The target was a response regulator receiver domain from Terriglobia.

Target sequence: MAKLLLAEDDEFSRDMLVRRLERSGYETLAAPDGREAWRLARLHRPDLILMDLDMPVMDGRTAIRKLKSDPLTSPIPIIVLTAHTSVEDVAGAVGAGCQAYEAKPIVFRRLLERIEGLLQAVRPE

Starting antibody Fv: VH: QVQLVQSGAEVKKPGSSVKVSCKASGYNIRYHRMHWVRQAPGQGLEWMGVILPLINTGDYNQRFKGRVTITADESTSTAYMELSSLRSEDTAVYYCARTGIRIPAFNYWGQGTLVTVSS VL: DIVMTQTPLSLSVTPGQPASISCRSSRSLDEDDVPDSLHWYLQKPGQSPQLLIYKVSNRFIGVPDRFSGSGSGTDFTLKISRVEAEDVGVYYCSQFLPSSYTFGQGTKLEIK

Predicted structure:
């Protein structure tokens, strides 16, 4: 059973997405901000992180860079979730080390496809 | 088993273009960054650019500004590098090389494609 | 642009003896907001480059343990504890920081 970490500050959105991911067969940890996401990632070593960049506590590009520079968390693939889809925002997230960038509102079947695709892509490594 | 197989050697005239292909097998090209690196005769390695097919986003070495285009076709599992306005200095072996998700280094390389630019 | 400078450019080694190759970057590679980016490759005669060491000190799968990497900041080293005939080729260091992807000029290793 693959373990996911969801970082999302809105409690309702976080709870809804966790429930949908769990019904899809994933064990899901949730964090309300980037600092807690980094702490849980170090402690629990999830197989993939879903990172909402629209959180107020830590700039999302900074959170990705911190995760990717920490030896314990750097191997973990990151999918960015955000309403901010400018060319500059996408390039910034890619430059920070994310593996995918998904616009809100979330198309859940596409998110699942990308989660499974990245989990499979990591396994041969 | 990951394998990158490139198109064959080419001879080109100055001012023309070349498009080198890199067919990937043993993995899904969608999820991995694909780079292009060249090596002039007797010289070292020079990075040209990258594409991440999943989000159709890439970047290029400014030395090639406007002359290089890197693309990927997921349906054929093939990446392409096109270099335009060729000069004799562009004579080199051109490599595709893949990075991993957990290993951010060129862990697999194509066999190389010799491009010769001469009159 | 980050310049990667290798020394020596050529190295001739008796089989069984150690070898050491230095790589120096024009800027520090340890800054907190940049991922670890220093890697080592071997290009054997007539072949494509192959990955030896990634992120300073991690051996890629199948690389013998006689190869090791170390270093920080601007100074990095690849060591071969006992050189074998199959180690002949050109060694490259590289760095891949955002917007800056560069290689050292290469170190040719030969057997005496």

All structures and binding changes here were computed by a model, not measured.

## Mutant 1

H:Y31S + L:P98G was predicted to destabilize the complex severely. (H: and L: mark the heavy and light chains, target residues have no prefix, and each chain is numbered sequentially.) In the starting design, the ring of H:Y31 in CDR-H1 lay against the helical residues G117, L118 and A121, while L:P98 in CDR-L3 only grazed R65 and G95. The mutant could not be placed reliably on the target. Losing the ring was the likelier cause, since serine covers far less surface. The starting design remained the parent, the best design so far.

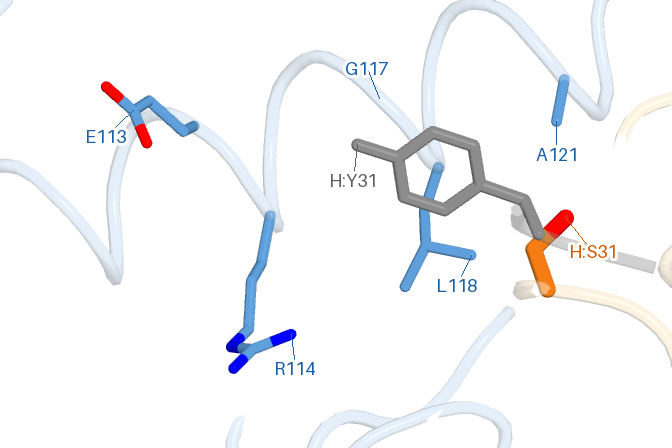
H:Y31S beside E113, R114, G117, L118 and A121, with the old side chain gray, the new one orange and target residues blue. Each close-up shows one of several predicted models, with close polar atoms joined by dashes; the text goes by what most predictions agree on, which may be fewer bonds.

## Mutant 2

With H:L54Y + H:I101V, affinity was expected to fall sharply, and the parent was kept. H:L54 in CDR-H2 had touched A100 and R114. H:I101 in CDR-H3 had nestled among P77, Q99, A121 and V122, its backbone hydrogen-bonded to E125. No dependable binding arrangement emerged. Valine may have underfilled that niche, or tyrosine may have been too bulky for its site.

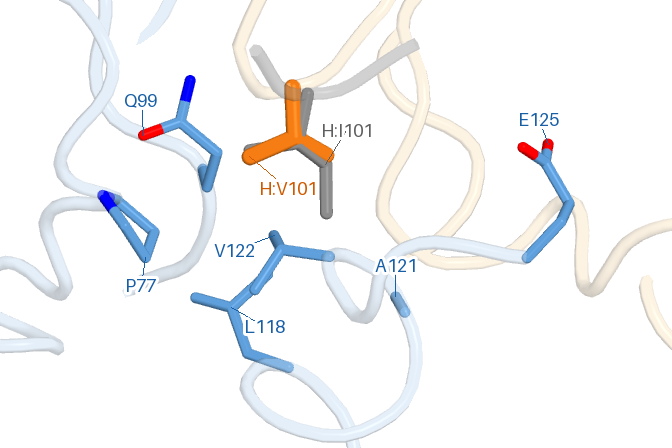
H:I101V among P77, Q99, A121, V122 and E125.

## Mutant 3

H:Y31N + H:R102G + L:D32E was predicted to destabilize the complex greatly and was dropped. In the parent, H:R102 lay along P75, V122 and E125, with a backbone hydrogen bond to E125, and the backbone of L:D32 in CDR-L1 bonded to S69. The mutant's contacts were too uncertain to read. Plausibly, asparagine could not replace the H:Y31 ring, and glycine both removed packing and loosened CDR-H3.

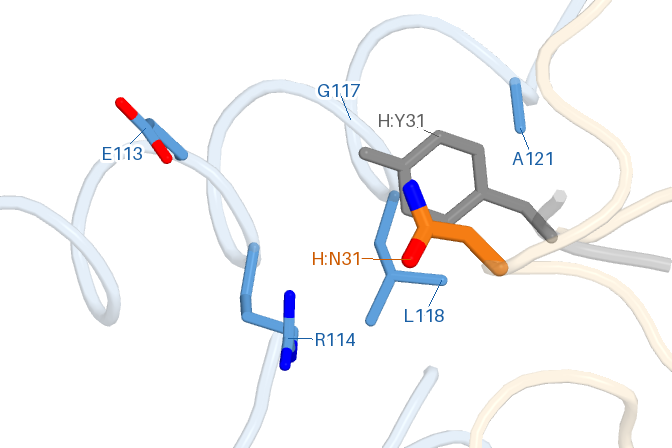
H:Y31N near R114, G117, L118 and A121.

## Mutant 4

A large reduction in affinity was expected from H:H32F + H:R33Q + H:R102Y, so the parent stood. In CDR-H1, H:H32 had brushed A121 and E125, and H:R33 had hydrogen-bonded to the V94 backbone. No trustworthy complex was obtained. One possibility was that a rigid tyrosine could not follow the flexible H:R102 past P75 and V122.

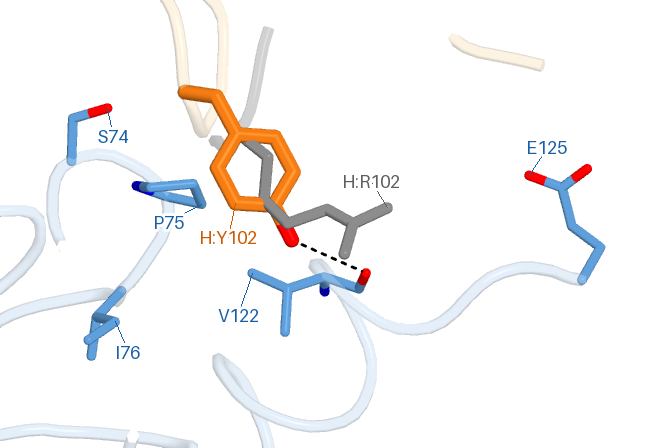
H:R102Y with S74, P75, V122 and E125.

## Mutant 5

H:R102K + L:L29D was predicted to stabilize the complex and became the parent. Lysine, also long and positive, preserved the packing against P75, V122 and E125 and the backbone bond to E125. Neither residue at L:29 held a steady target contact. Elsewhere, L:P98 settled against G95 and H:I101 lost A121. These small shifts did not clearly explain the gain.

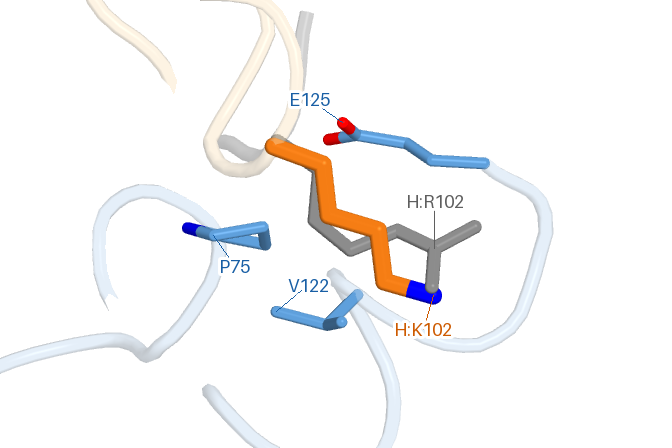
H:R102K alongside P75, V122 and E125.

## Mutant 6

The pair H:R33Y + H:I101L was expected to reduce affinity drastically and was discarded. H:R33 had bonded to the backbones of V94 and C98, and H:I101 had fitted against P77, Q99 and V122. The mutant had no reliable placement. Tyrosine may have crowded the target backbone, or leucine's different branching may have suited the niche poorly.

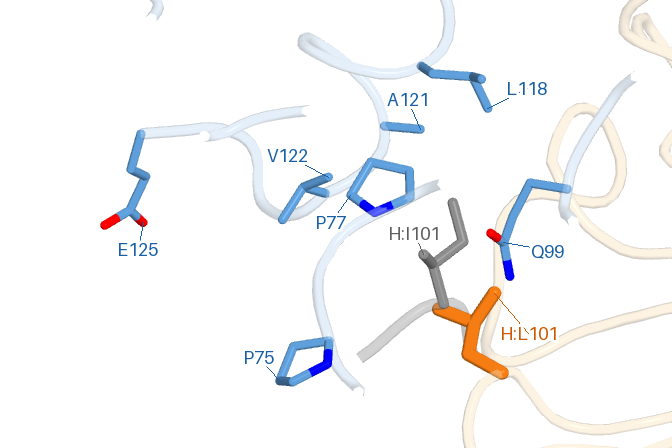
H:I101L amid P77, Q99, A121, V122 and E125.

## Mutant 7

Enhanced affinity was predicted for H:L54Q + H:T57V, and both CDR-H2 edits were carried forward. Glutamine retained leucine's contacts with A100 and R114 and added a hydrogen bond to the backbone of Y101, in a strand. Valine, a nonpolar counterpart of threonine, rested on V90 and A91 instead of V90 and V94. Both substitutions made chemical sense, but their contributions could not be separated.

Around them, H:R33 gained contact with G97, H:L52 with V94 and H:D59 with G95. H:R33 lost its bond to C98, and L:P98 left G95.

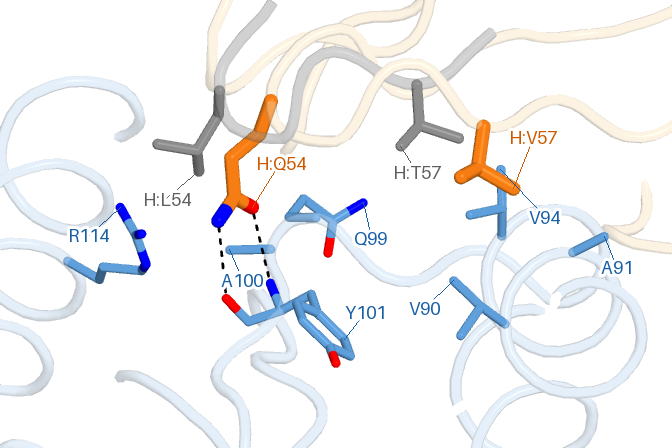
H:L54Q + H:T57V with V90, A91, V94, A100, Y101 and R114.

## Mutant 8

H:Q54F + L:P98E was predicted to destabilize the complex and was not adopted. Phenylalanine still met A100 and R114, but its side chain could not hydrogen-bond to Y101. Glutamate gave up proline's contact with A96 and only skimmed R65. Either loss may have outweighed the new packing of H:L52 against C98 and H:P104 against S74.

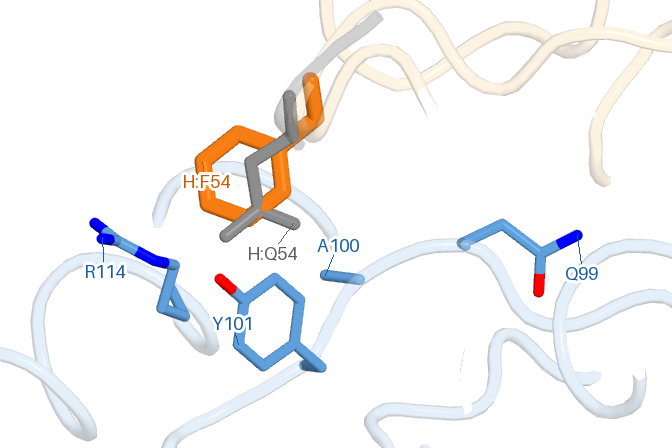
H:Q54F beside Q99, A100, Y101 and R114.

## Mutant 9

Predicted affinity was essentially unchanged by H:Y31F + L:P35L, and the parent stayed. Phenylalanine kept G117 and L118 and also reached A100 and R114, while leucine in CDR-L1 touched P71 as proline had. Together with the serine and asparagine mutants, this suggested that H:31 relied on its ring more than its hydroxyl.

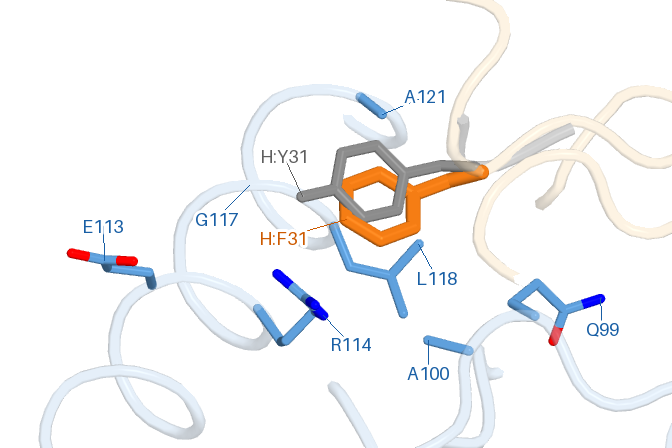
H:Y31F near A100, R114, G117 and L118.

## Mutant 10

H:R33H + L:D36S + L:S37L was expected to enhance affinity, making it the new parent. The compact histidine kept G97, packed against V94 and hydrogen-bonded to the backbone of C98 rather than V94. In CDR-L1, L:D36S removed a marginal contact with P71, while L:S37L turned glancing contacts with S69 and P71 into real packing. H:I55 also gained V90, and L:K55 bonded to the P71 backbone. A closer fit on both chains probably helped, although no edit was tested alone.

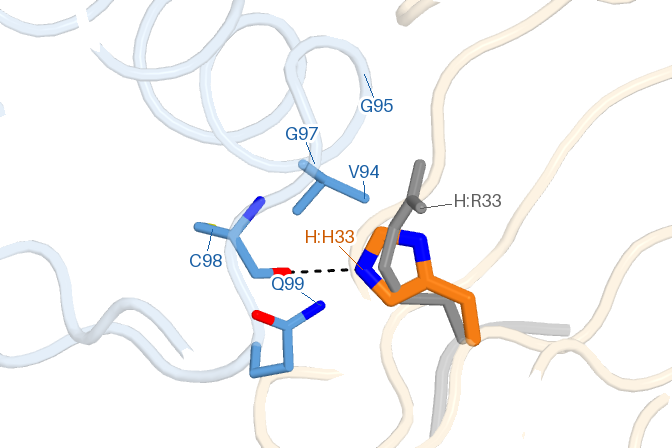
H:R33H with V94, G95, G97, C98 and Q99.

## Mutant 11

H:H33Q + H:P104A left predicted stability about level and was not retained. Glutamine kept G97 and bonded to the backbones of both V94 and C98, apparently a fair substitute for histidine. Alanine in CDR-H3 lost only a faint touch on S74. The contacts of H:I55 with V90 and L:K55 with P71 disappeared, suggesting that neither was essential.

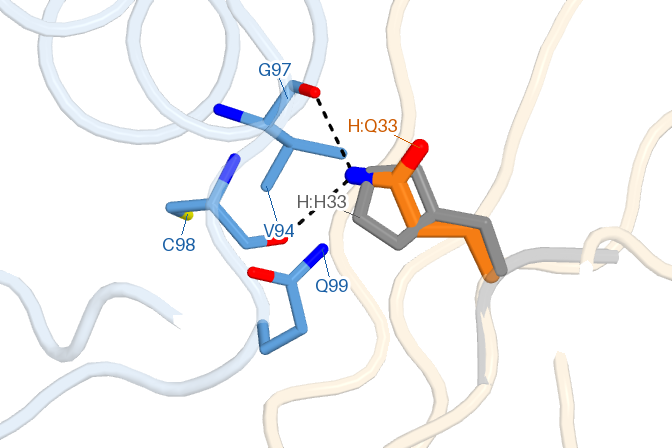
H:H33Q beside V94, G97, C98 and Q99.

## Mutant 12

No appreciable change in affinity was expected from H:H32F + L:P35D, so the parent remained. Phenylalanine packed against A121, which histidine had only brushed, and aspartate kept P71. H:R98 gained a salt bridge to E125, but H:I103 lost its backbone bond there and H:I101 lost A121, perhaps an even trade. With H:F32 and H:Q33 each tolerated, albeit in a later parent, H:R102Y became the main suspect in mutant 4.

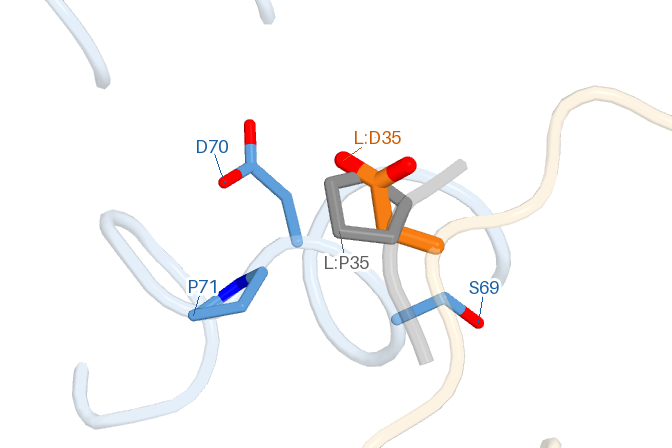
L:P35D next to S69, D70 and P71.

## Mutant 13

Combining H:P104A + L:P35D was predicted neither to stabilize nor to destabilize the complex, and the parent was kept. The prolines had grazed S74 and rested on P71, respectively, whereas neither replacement held a steady contact. H:I55 again lost V90, and L:K55 its bond to P71. Both prolines therefore seemed dispensable.

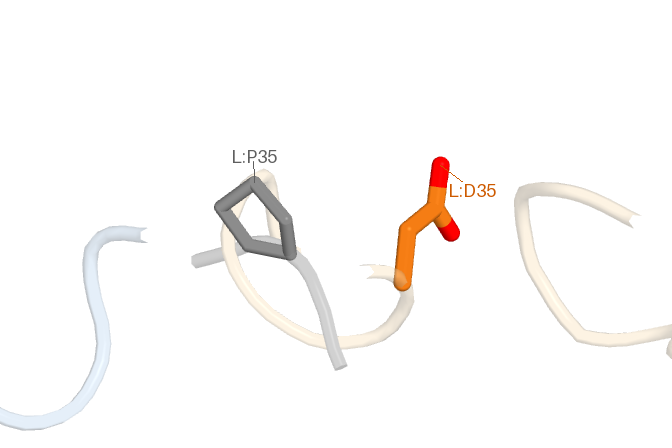
L:P35D, with the old binder laid onto the new pose and no target residue close enough to draw.

## Mutant 14

For L:E31D + L:P35D + L:S100V, expected affinity roughly matched the parent's, and the edits were set aside. L:31 in CDR-L1 and L:100 in CDR-L3 had no lasting target contact before or after. Both L:35 and L:L37 lost P71, implying that this packing contributed little.

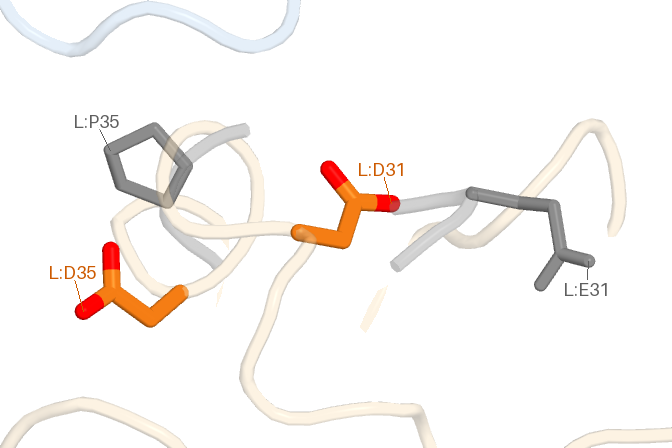
L:P35D and L:E31D, with the old binder overlaid on the new pose and no target residue near enough to show.

## What the target wants

The best design was mutant 10, predicted to bind far better than the start. It carried H:R33H + H:L54Q + H:T57V + H:R102K + L:L29D + L:D36S + L:S37L.

Final Fv: VH: QVQLVQSGAEVKKPGSSVKVSCKASGYNIRYHHMHWVRQAPGQGLEWMGVILPQINVGDYNQRFKGRVTITADESTSTAYMELSSLRSEDTAVYYCARTGIKIPAFNYWGQGTLVTVSS VL: DIVMTQTPLSLSVTPGQPASISCRSSRSDDEDDVPSLLHWYLQKPGQSPQLLIYKVSNRFIGVPDRFSGSGSGTDFTLKISRVEAEDVGVYYCSQFLPSSYTFGQGTKLEIK

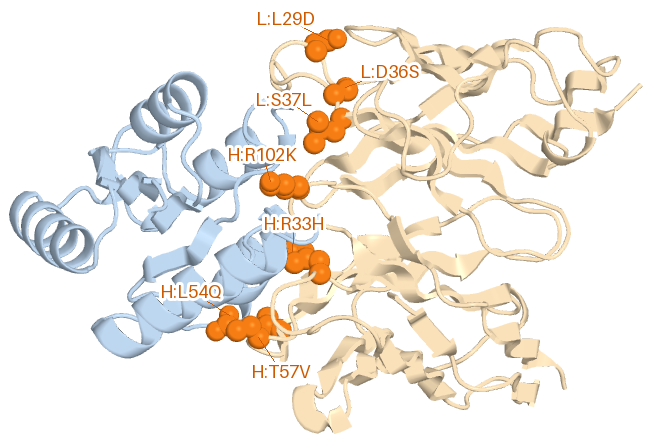
The whole final complex, with the target pale blue, the binder pale orange and side chains that differ from the start as orange spheres.

The predictions favored an interface carried mainly by the heavy chain, although each preference was inferred from combined edits. CDR-H1 did best with an aromatic ring at H:31 against G117 and L118, and histidine or glutamine at H:33 bonding to the C98 backbone. CDR-H2 favored glutamine at H:54 to reach the Y101 backbone, and a small nonpolar residue at H:57 against V90 and A91. CDR-H3 favored isoleucine at H:101 and a long, flexible, positive side chain at H:102, with the loop's backbone bonded to E125. The light chain was more permissive near P71, where leucine at L:37 accompanied a gain and L:35 accepted varied side chains.

The predictions argued against small polar residues at H:31, tyrosine at H:33, aromatics at H:54, glycine or tyrosine at H:102, and even conservative replacements of H:I101.